Tuning a helical minibinder against the GTPase HflX

The starting design is a 67-residue minibinder that lays its second helix across the GTPase HflX from Stieleria varia. All structures and binding effects described here are inferred by computation, not observed in experiments.

Target sequence, possibly a single domain of the protein: MKVSESDVAGTRCIIAGLVSAKDKDAPQHIDEVEAMLTRLGATVVGRVVQRRGVSSAKKPGGVTKMNAPLRAATIIGAGKVDELAAMASDRQADTVIFVNPLKTSQESRLKEITGCRVLSLG

Starting design: SLTPEERELEEEIERKMEEVKEWLRNNPGASEYEKFWKRLRLVLLVLELQHARAQHAARAAAEAQQQ

This is the structural model for those sequences.
Amino acid sequence: MKVSESDVAGTRCIIAGLVSAKDKDAPQHIDEVEAMLTRLGATVVGRVVQRRGVSSAKKPGGVTKMNAPLRAATIIGAGKVDELAAMASDRQADTVIFVNPLKTSQESRLKEITGCRVLSLG
Amino acid sequence: SLTPEERELEEEIERKMEEVKEWLRNNPGASEYEKFWKRLRLVLLVLELQHARAQHAARAAAEAQQQ
């Protein structure tokens, strides 16, 4: 786990990531993440969470595709990365808390684009 | 020595770990996405325990400096 209390106290955070559109619990889980960050002393200034639709058919493997990112470099798509960068600038965020595991290259790319420190819960 | 809060959190973490272990045994074909989100509550509890420990240590250090 890459996030600790000392990493987030006094920071302005955006919660970001990729979730399945069929995961009914994802909104509740994001609320819990926000509540925890707030308890640790962060200010959560927004969320940029992309919902990934899977096939409308009830096909095997729909949830399995959530292992694959929408983009290799950033997990979330280009439009959502643009939204994240804009929100970070507009709301003076210094930290992005990502709710998906990140490779080091993905972390670096997101940091480059957003100007924020990037931390993953995964 | 653990505070009551720390002890309660340790017990809840242990219970959640067993719940997650049982879920994983019953769902061997689960995707990495499903496994990540199943563990998320446990991750948050661990963070809460770390926070409680830091507060306890800070209070103990402050009390020691009063002496």
């Amino acid at each position: 786990m890459k996030v600790s209390e000392s990493d987030v106290a006094g920071t302005r955070c955006i919660i970001a990531g990729l979730v399945s559109a069929k995961d009914k619990d994802a909104p509740q889980h994001i609320d819990e993440v926000e509540a925890m960050l707030t308890r640790l002393g962060a200010t959560v200034v927004g969320r940029v969470v992309q919902r990934r639709g899977v096939s409308s058919a009830k096909k095997p493997g729909g949830v399995t595709k959530m292992n694959a990112p929408l983009r290799a470099a950033t997990i979330i798509g280009a439009g959502k990365v643009d939204e994240l960068a804009a929100m970070a600038s507009d709301r003076q965020a210094d930290t992005v808390i990502f709710v998906n595991p990140l490779k080091t290259s993905q972390e670096s790319r997101l940091k480059e684009i957003t100007g924020c420190r990037v931390l993953s819960l995964g | 020595s653990l505070t009551p809060e720390e002890r309660e959190l340790e017990e809840e973490i242990e219970r959640k770990m067993e719940e997650v272990k049982e879920w994983l045994r019953n769902n061997p074909g689960a995707s990495e996405y499903e496994k990540f989100w199943k563990r998320l509550r446990l991750v948050l509890l661990v963070l809460e325990l770390q926070h409680a420990r830091a507060q306890h240590a800070a209070r103990a250090a402050a009390e020691a400096q009063q002496q």

At one end of the contact helix, binder Y33 rests on target V19 and S20 and hydrogen-bonds to target S20, D23 and N67. In the middle, binder F36, W37, L40 and L44 cover a largely nonpolar surface that includes target V33, M36, V99 and L121. At the other end, binder E48 forms a salt bridge with target R39, and binder H51 hydrogen-bonds to target E5. Both chains have a leucine at position 40, and the two should be kept distinct. Every change is made in the binder, and each mutant is built on the running best, which at first is the starting design.

Here Q50H/H51R is examined. Predicted binding to the target is diminished. Binder Q50 only grazes the target's N-terminal residues, while H51 lies against target E5 and L40. The mutant has no reliable placement on the target, so its new contacts are unknown, and the loss cannot be assigned to either change. The starting design is kept.

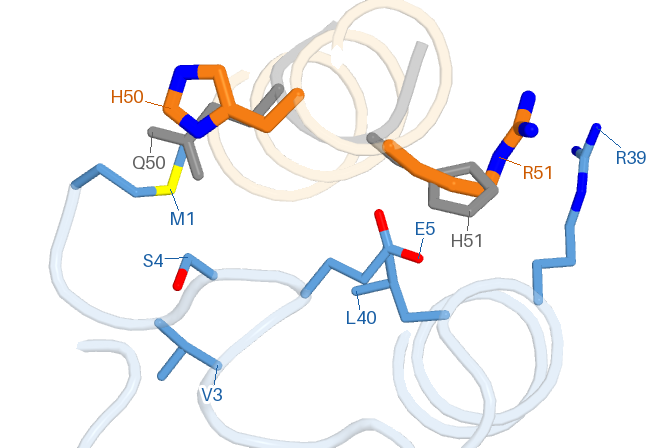
Q50H/H51R near target S4, E5, R39 and L40, with old side chains gray, new ones orange and target residues blue. Throughout, dashed lines are the polar contacts of just the one model drawn; the description keeps to bonds found in a majority of the models.

E32K/Q50R is evaluated next. This binder is predicted to bind more weakly than the running best. Binder E32 originally leans on target N67, and Q50 sits at the fringe of the interface. Both changes add positive charge, and an arginine near target E5 might seem attractive, but the modelled complex is too uncertain to show such a pairing or explain the loss.

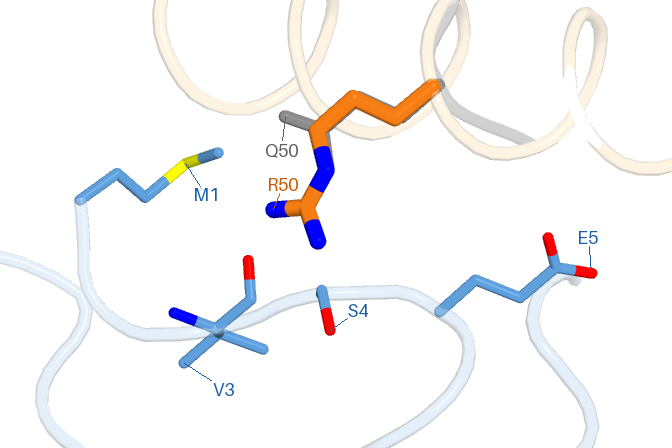
Q50R beside target M1, V3, S4 and E5, with the mutant overlaid on the earlier design's pose.

With Y33D, the binder is predicted to grip the target far better. The tyrosine's packing and hydrogen bonds disappear, and the aspartate lies against target D23, a meeting of like charges that does not explain the gain. Contacts also shift along the helix: binder L40 trades target V33 for V99, L44 reaches target L121, and L45 meets target M36, while contacts with target P101 and M1 are lost. Removing the bulky ring may let the helix settle better on the nonpolar surface. This mutant becomes the running best.

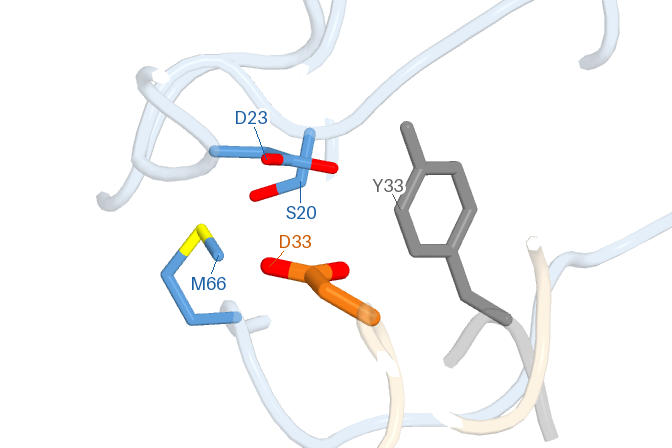
Y33D near target S20, D23 and M66, with the old binder overlaid on the new pose.

Per the model, L44W/Q50S probably lowers affinity sharply. Binder L44 nestles among target V33, M36 and L121, whereas Q50 merely brushes target S4 and E5. No dependable arrangement emerges for the mutant. Tryptophan may be too large for the space that leucine fills, although its effect is not separated from that of the serine.

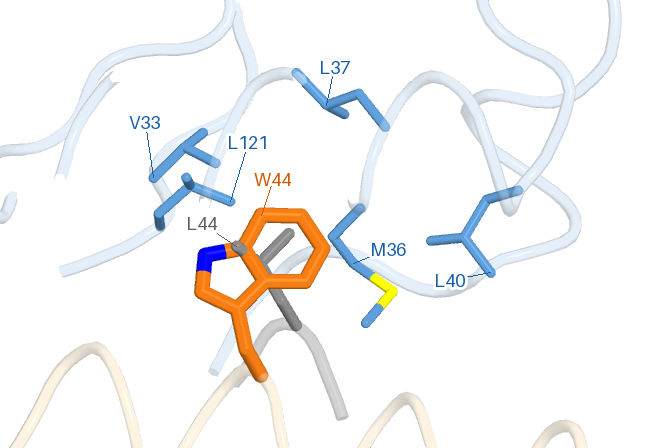
L44W among target V33, M36, L37, L40 and L121.

The modelled complex between the target and the L45Y mutant is less tight than that of the running best. Leucine here touches target M36, but tyrosine finds no lasting partner. Binder W37 gains contact with target I30 and binder R41 hydrogen-bonds to target H29, yet L44 loses target L121. The new contacts apparently do not repay the packing given up.

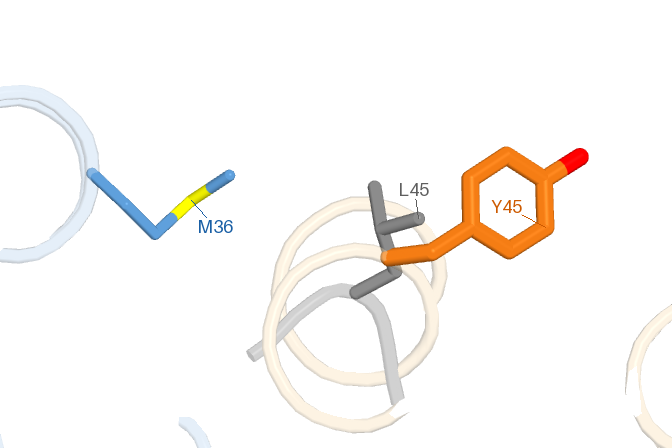
L45Y next to target M36.

Here F36Y/L44F is examined. Computed binding is greatly diminished. In the running best, binder F36 rests on target V99, and L44 on target V33, M36 and L121; the mutant cannot be placed with confidence. A second aromatic replacement at position 44 accompanies a large loss, which suggests limited room, although the new hydroxyl near nonpolar target V99 could also contribute.

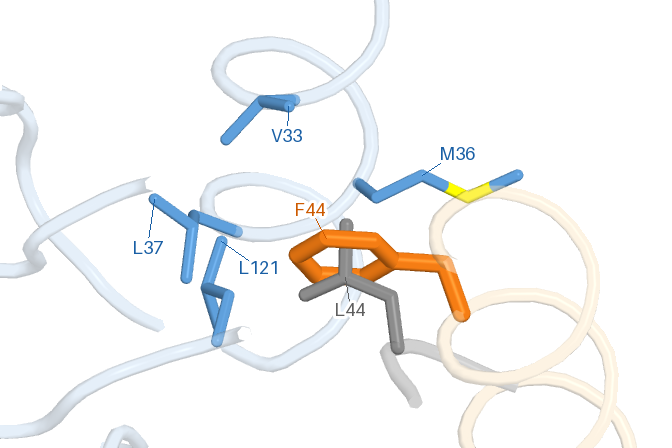
L44F among target V33, M36, L37 and L121.

D33Q/L47G is evaluated. This binder is expected to bind far more weakly than the running best, and its position on the target is unresolved. Glutamine removes the like charge beside target D23, but glycine deletes the side chain that meets target S4 and L40. Glycine also tends to destabilize helices. It is a plausible cause, though the longer side chain at position 33 may cost something too.

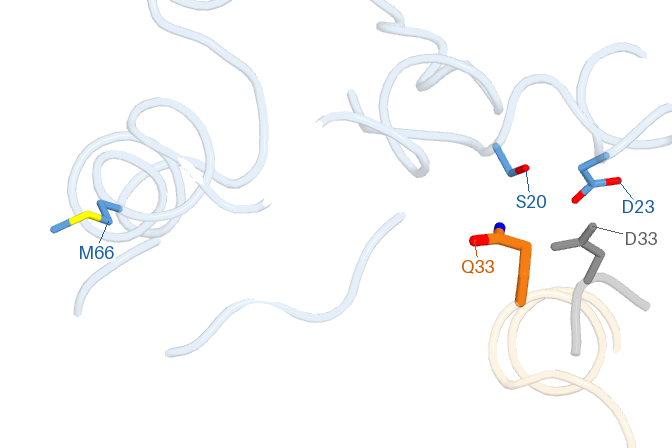
D33Q near target S20, D23 and M66.

With E48K, the binder is predicted to grip the target far worse. The glutamate forms a salt bridge with target R39 and lies against target L40. The lysine mutant yields no trustworthy complex, but the likely reason is simple: reversing the charge turns attraction to the arginine into repulsion.

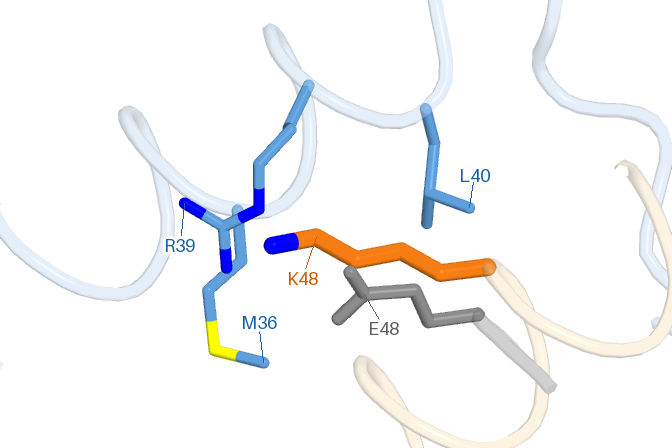
E48K beside target M36, R39 and L40, with the mutant overlaid on the earlier design's pose.

Per the model, W37E probably causes a large drop in affinity. The tryptophan spreads over target V19, A26 and H29 and hydrogen-bonds to target D23. With glutamate, no clear binding mode remains. Glutamate lacks both the broad ring and its hydrogen-bond donor, and it brings negative charge toward an aspartate, any of which could account for the loss.

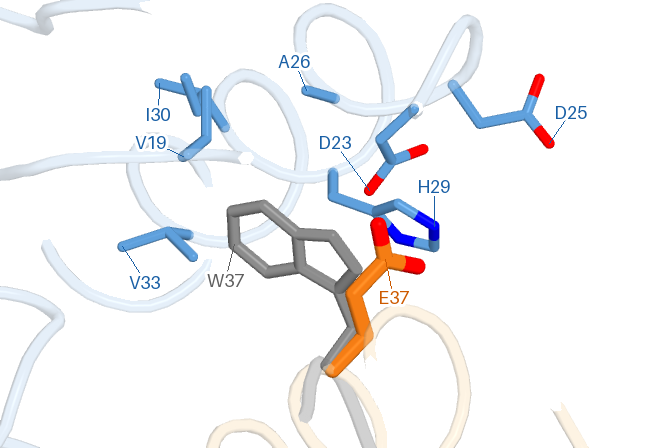
W37E near target V19, D23, A26 and H29, with the mutant overlaid on the earlier design's pose.

The complex with the L40F/L45R mutant is computed to be far less tight than that of the running best. Binder L40 normally sits on target V99 and L121, and L45 on target M36. The mutant's placement is uncertain. One change adds bulk and the other adds charge over a nonpolar surface, so either could be responsible.

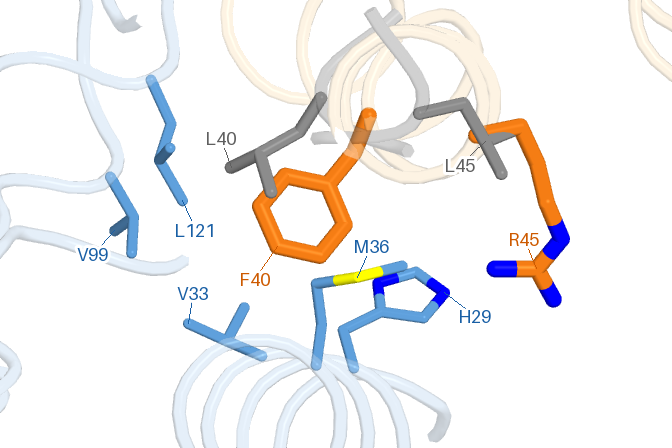
L40F/L45R with target V33, M36, V99 and L121.

Here Q50E/H51R is examined. Predicted binding is enhanced. Where glutamine made only glancing contact, binder E50 rests against target E5 and hydrogen-bonds to its backbone. Binder R51 keeps the histidine's contact with target L40, adds a salt bridge to target E5, and hydrogen-bonds to the backbone of target R39 and L40. Binder L47 also gains target E5. The long arginine seems well suited to reaching backbone carbonyls at the end of a target helix. However, H51R was also in the first mutant, with a different neighbor and background, so the credit belongs to the pair. Both changes join Y33D in the running best.

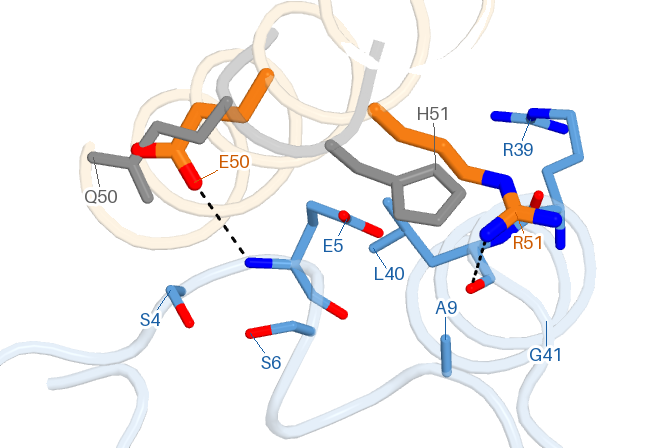
Q50E/H51R beside target S4, E5, R39 and L40.

W37L/R51Q is evaluated. This binder is predicted to bind far more weakly than the running best, and no convincing complex is found. Leucine offers less surface than tryptophan to target V19, A26, H29 and I30, and cannot hydrogen-bond to target D23. Glutamine cannot form the salt bridge to target E5. The changes probably loosen both ends of the interface, in unknown proportions.

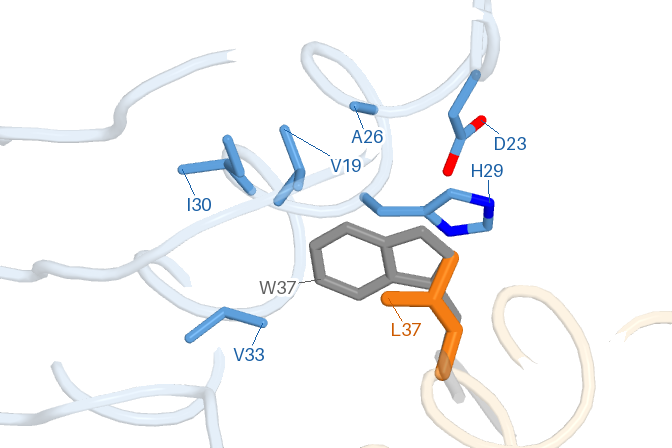
W37L near target V19, D23, A26, H29 and I30, with the mutant overlaid on the earlier design's pose.

With L40F alone, the binder's modelled grip is far worse. The phenylalanine keeps the leucine's contacts with target V99 and L121 and adds target V33, while binder L47 loses target E5. Touching more residues does not guarantee a better fit: the rigid ring may crowd the center of the interface. This change could also have been enough to cause the earlier loss with L40F/L45R.

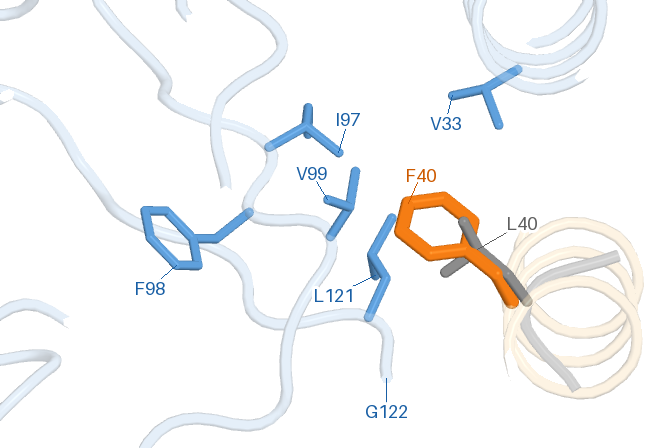
Binder L40F among target V33, V99 and L121.

Per the model, E10R/E48L probably boosts affinity. Binder position 10, on the first helix, has no persistent target contact before or after. L48 gives up the salt bridge and instead lies against target R39 and L40, presumably using the nonpolar stem of the arginine. That would explain why leucine is accepted where lysine is not, though neither change is tested alone. The other shifts do not explain the gain: binder K16 approaches the like charge of target R39, binder R41 loses a salt bridge with target E32, and L47 loses target E5. Both changes are carried forward.

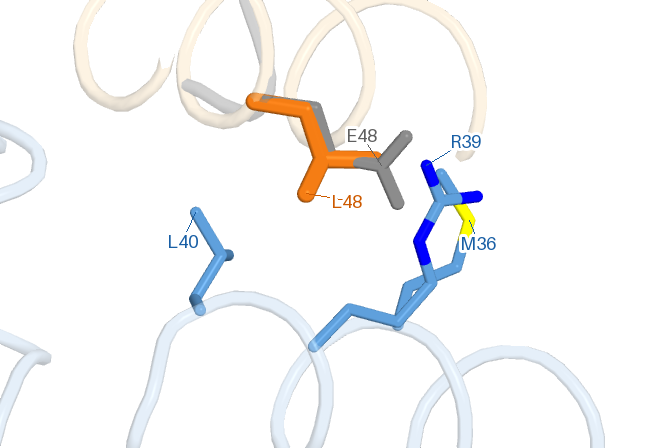
E48L beside target M36, R39 and L40.

The predicted complex with the L45F/L47F mutant is less tight than that of the running best. Binder F45 still meets target M36, and F47 keeps target V3 and L40 while exchanging target S4 for L121. Meanwhile binder E50 loses its packing and backbone hydrogen bond with target E5. The larger rings may displace the target's N-terminal segment.

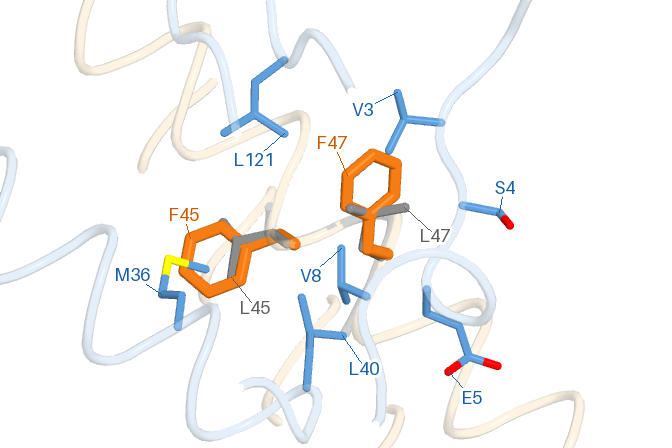
L45F/L47F with target V3, S4, E5, M36, L40 and L121.

Here W37Y/V43Y is examined. Predicted binding is greatly diminished, and the mutant has no well-defined position. Tyrosine at 37 remains aromatic but may not span target V19, A26 and H29 while reaching target D23 as tryptophan does. At 43, a large ring replaces a small valine lying against target L121. The two effects cannot be separated.

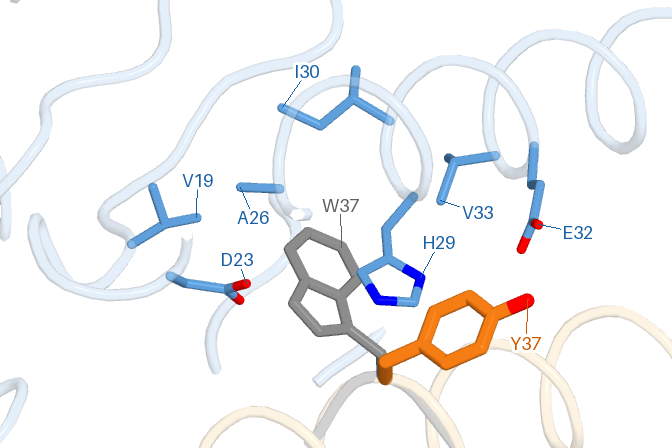
W37Y near target V19, D23, A26 and H29, with the mutant overlaid on the earlier design's pose.

L40N/L47I is evaluated. This binder is expected to bind more weakly than the running best. Binder N40 keeps target L121 and replaces packing on target V99 with a hydrogen bond to its backbone. I47 keeps target L40 but moves from target V3 and S4 to S6. Binder F36 gains target N100, while L45 loses target M36 and E50 loses target E5. The new polar contact apparently falls short of offsetting these losses.

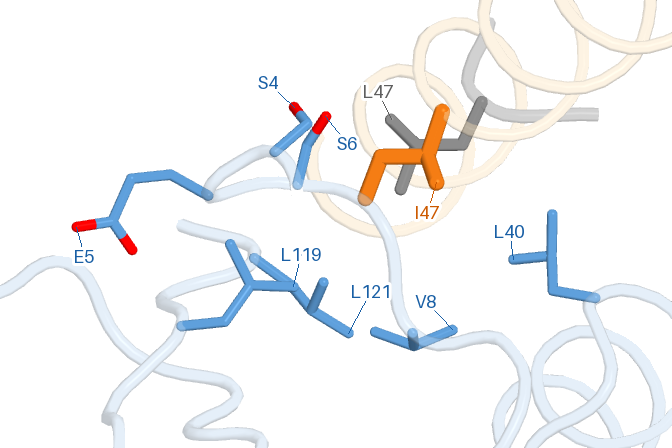
L47I near target S4, E5, S6 and L40.

With L44E, the binder is predicted to grip the target far worse. The glutamate still touches target V33 and M36, but loses target L121 and sits near the like charge of target E32. Binder L45 also parts from target M36. Burying a carboxylate among nonpolar residues, with another acid nearby, is the probable cost.

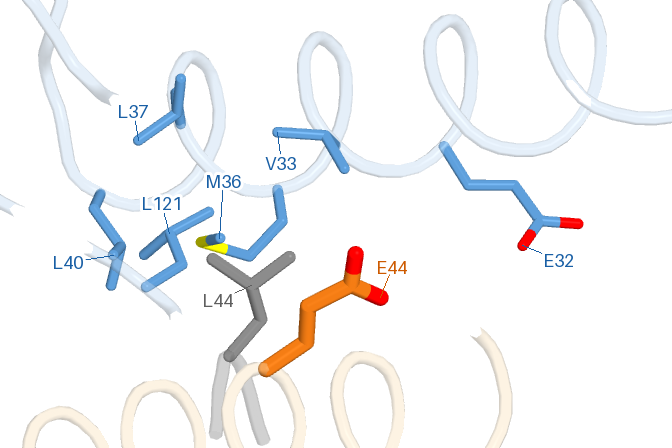
L44E among target E32, V33, M36 and L121.

Per the model, L47A/R51S probably lowers affinity. Alanine retains target L40 but no longer reaches target V3 or S4. Serine hydrogen-bonds to target E5, without the arginine's salt bridge or its bonds to the target backbone. Binder E50 loses target E5 and V43 loses target L121, although R41 regains target E32 and L48 meets target M36. The shorter side chains seem to hold this end less securely.

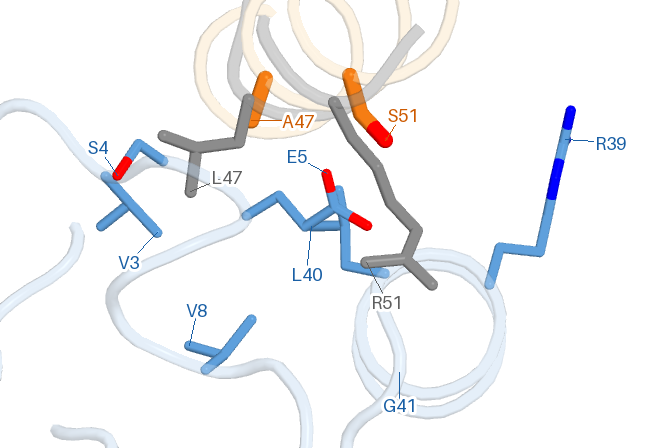
L47A/R51S with target V3, S4, E5, R39 and L40.

The best design overall is therefore E10R/Y33D/E48L/Q50E/H51R. It is predicted to bind far better than the starting design, and its interface is modelled with confidence.

Final design: SLTPEERELREEIERKMEEVKEWLRNNPGASEDEKFWKRLRLVLLVLLLERARAQHAARAAAEAQQQ

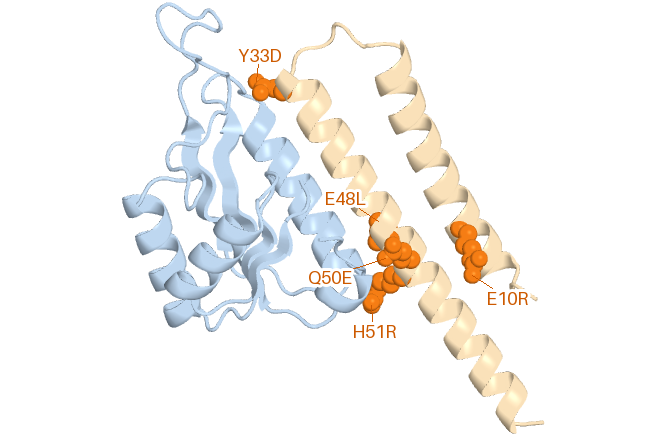
The final complex, with the target pale blue, the binder pale orange, and side chains that differ from the start as orange spheres.

The predictions favor a helix with a nonpolar middle and polar contacts toward its ends. Binder L40 and L44 carry the center, where leucine suits the surface of target V33, M36, V99 and L121, supported by binder F36, V43, L45 and L47. At one end, the favored arrangement is tryptophan at 37, covering target V19, A26 and H29 and bonding to target D23, with a small aspartate instead of tyrosine at 33. At the other, it is binder E50 and R51 together, engaging target E5 and the backbone of target R39 and L40. Leucine at 48, introduced alongside R10, is accommodated against target R39.

The predictions argue against aromatic bulk at binder positions 40 and 45, negative charge at 37 or 44, and positive charge at 48. With less certainty, because the changes came in pairs, they also disfavor rings at 43, 44 and 47, smaller substitutes for W37, and short side chains at 47 and 51. In the middle of this interface, a close aliphatic fit appears to matter more than added size.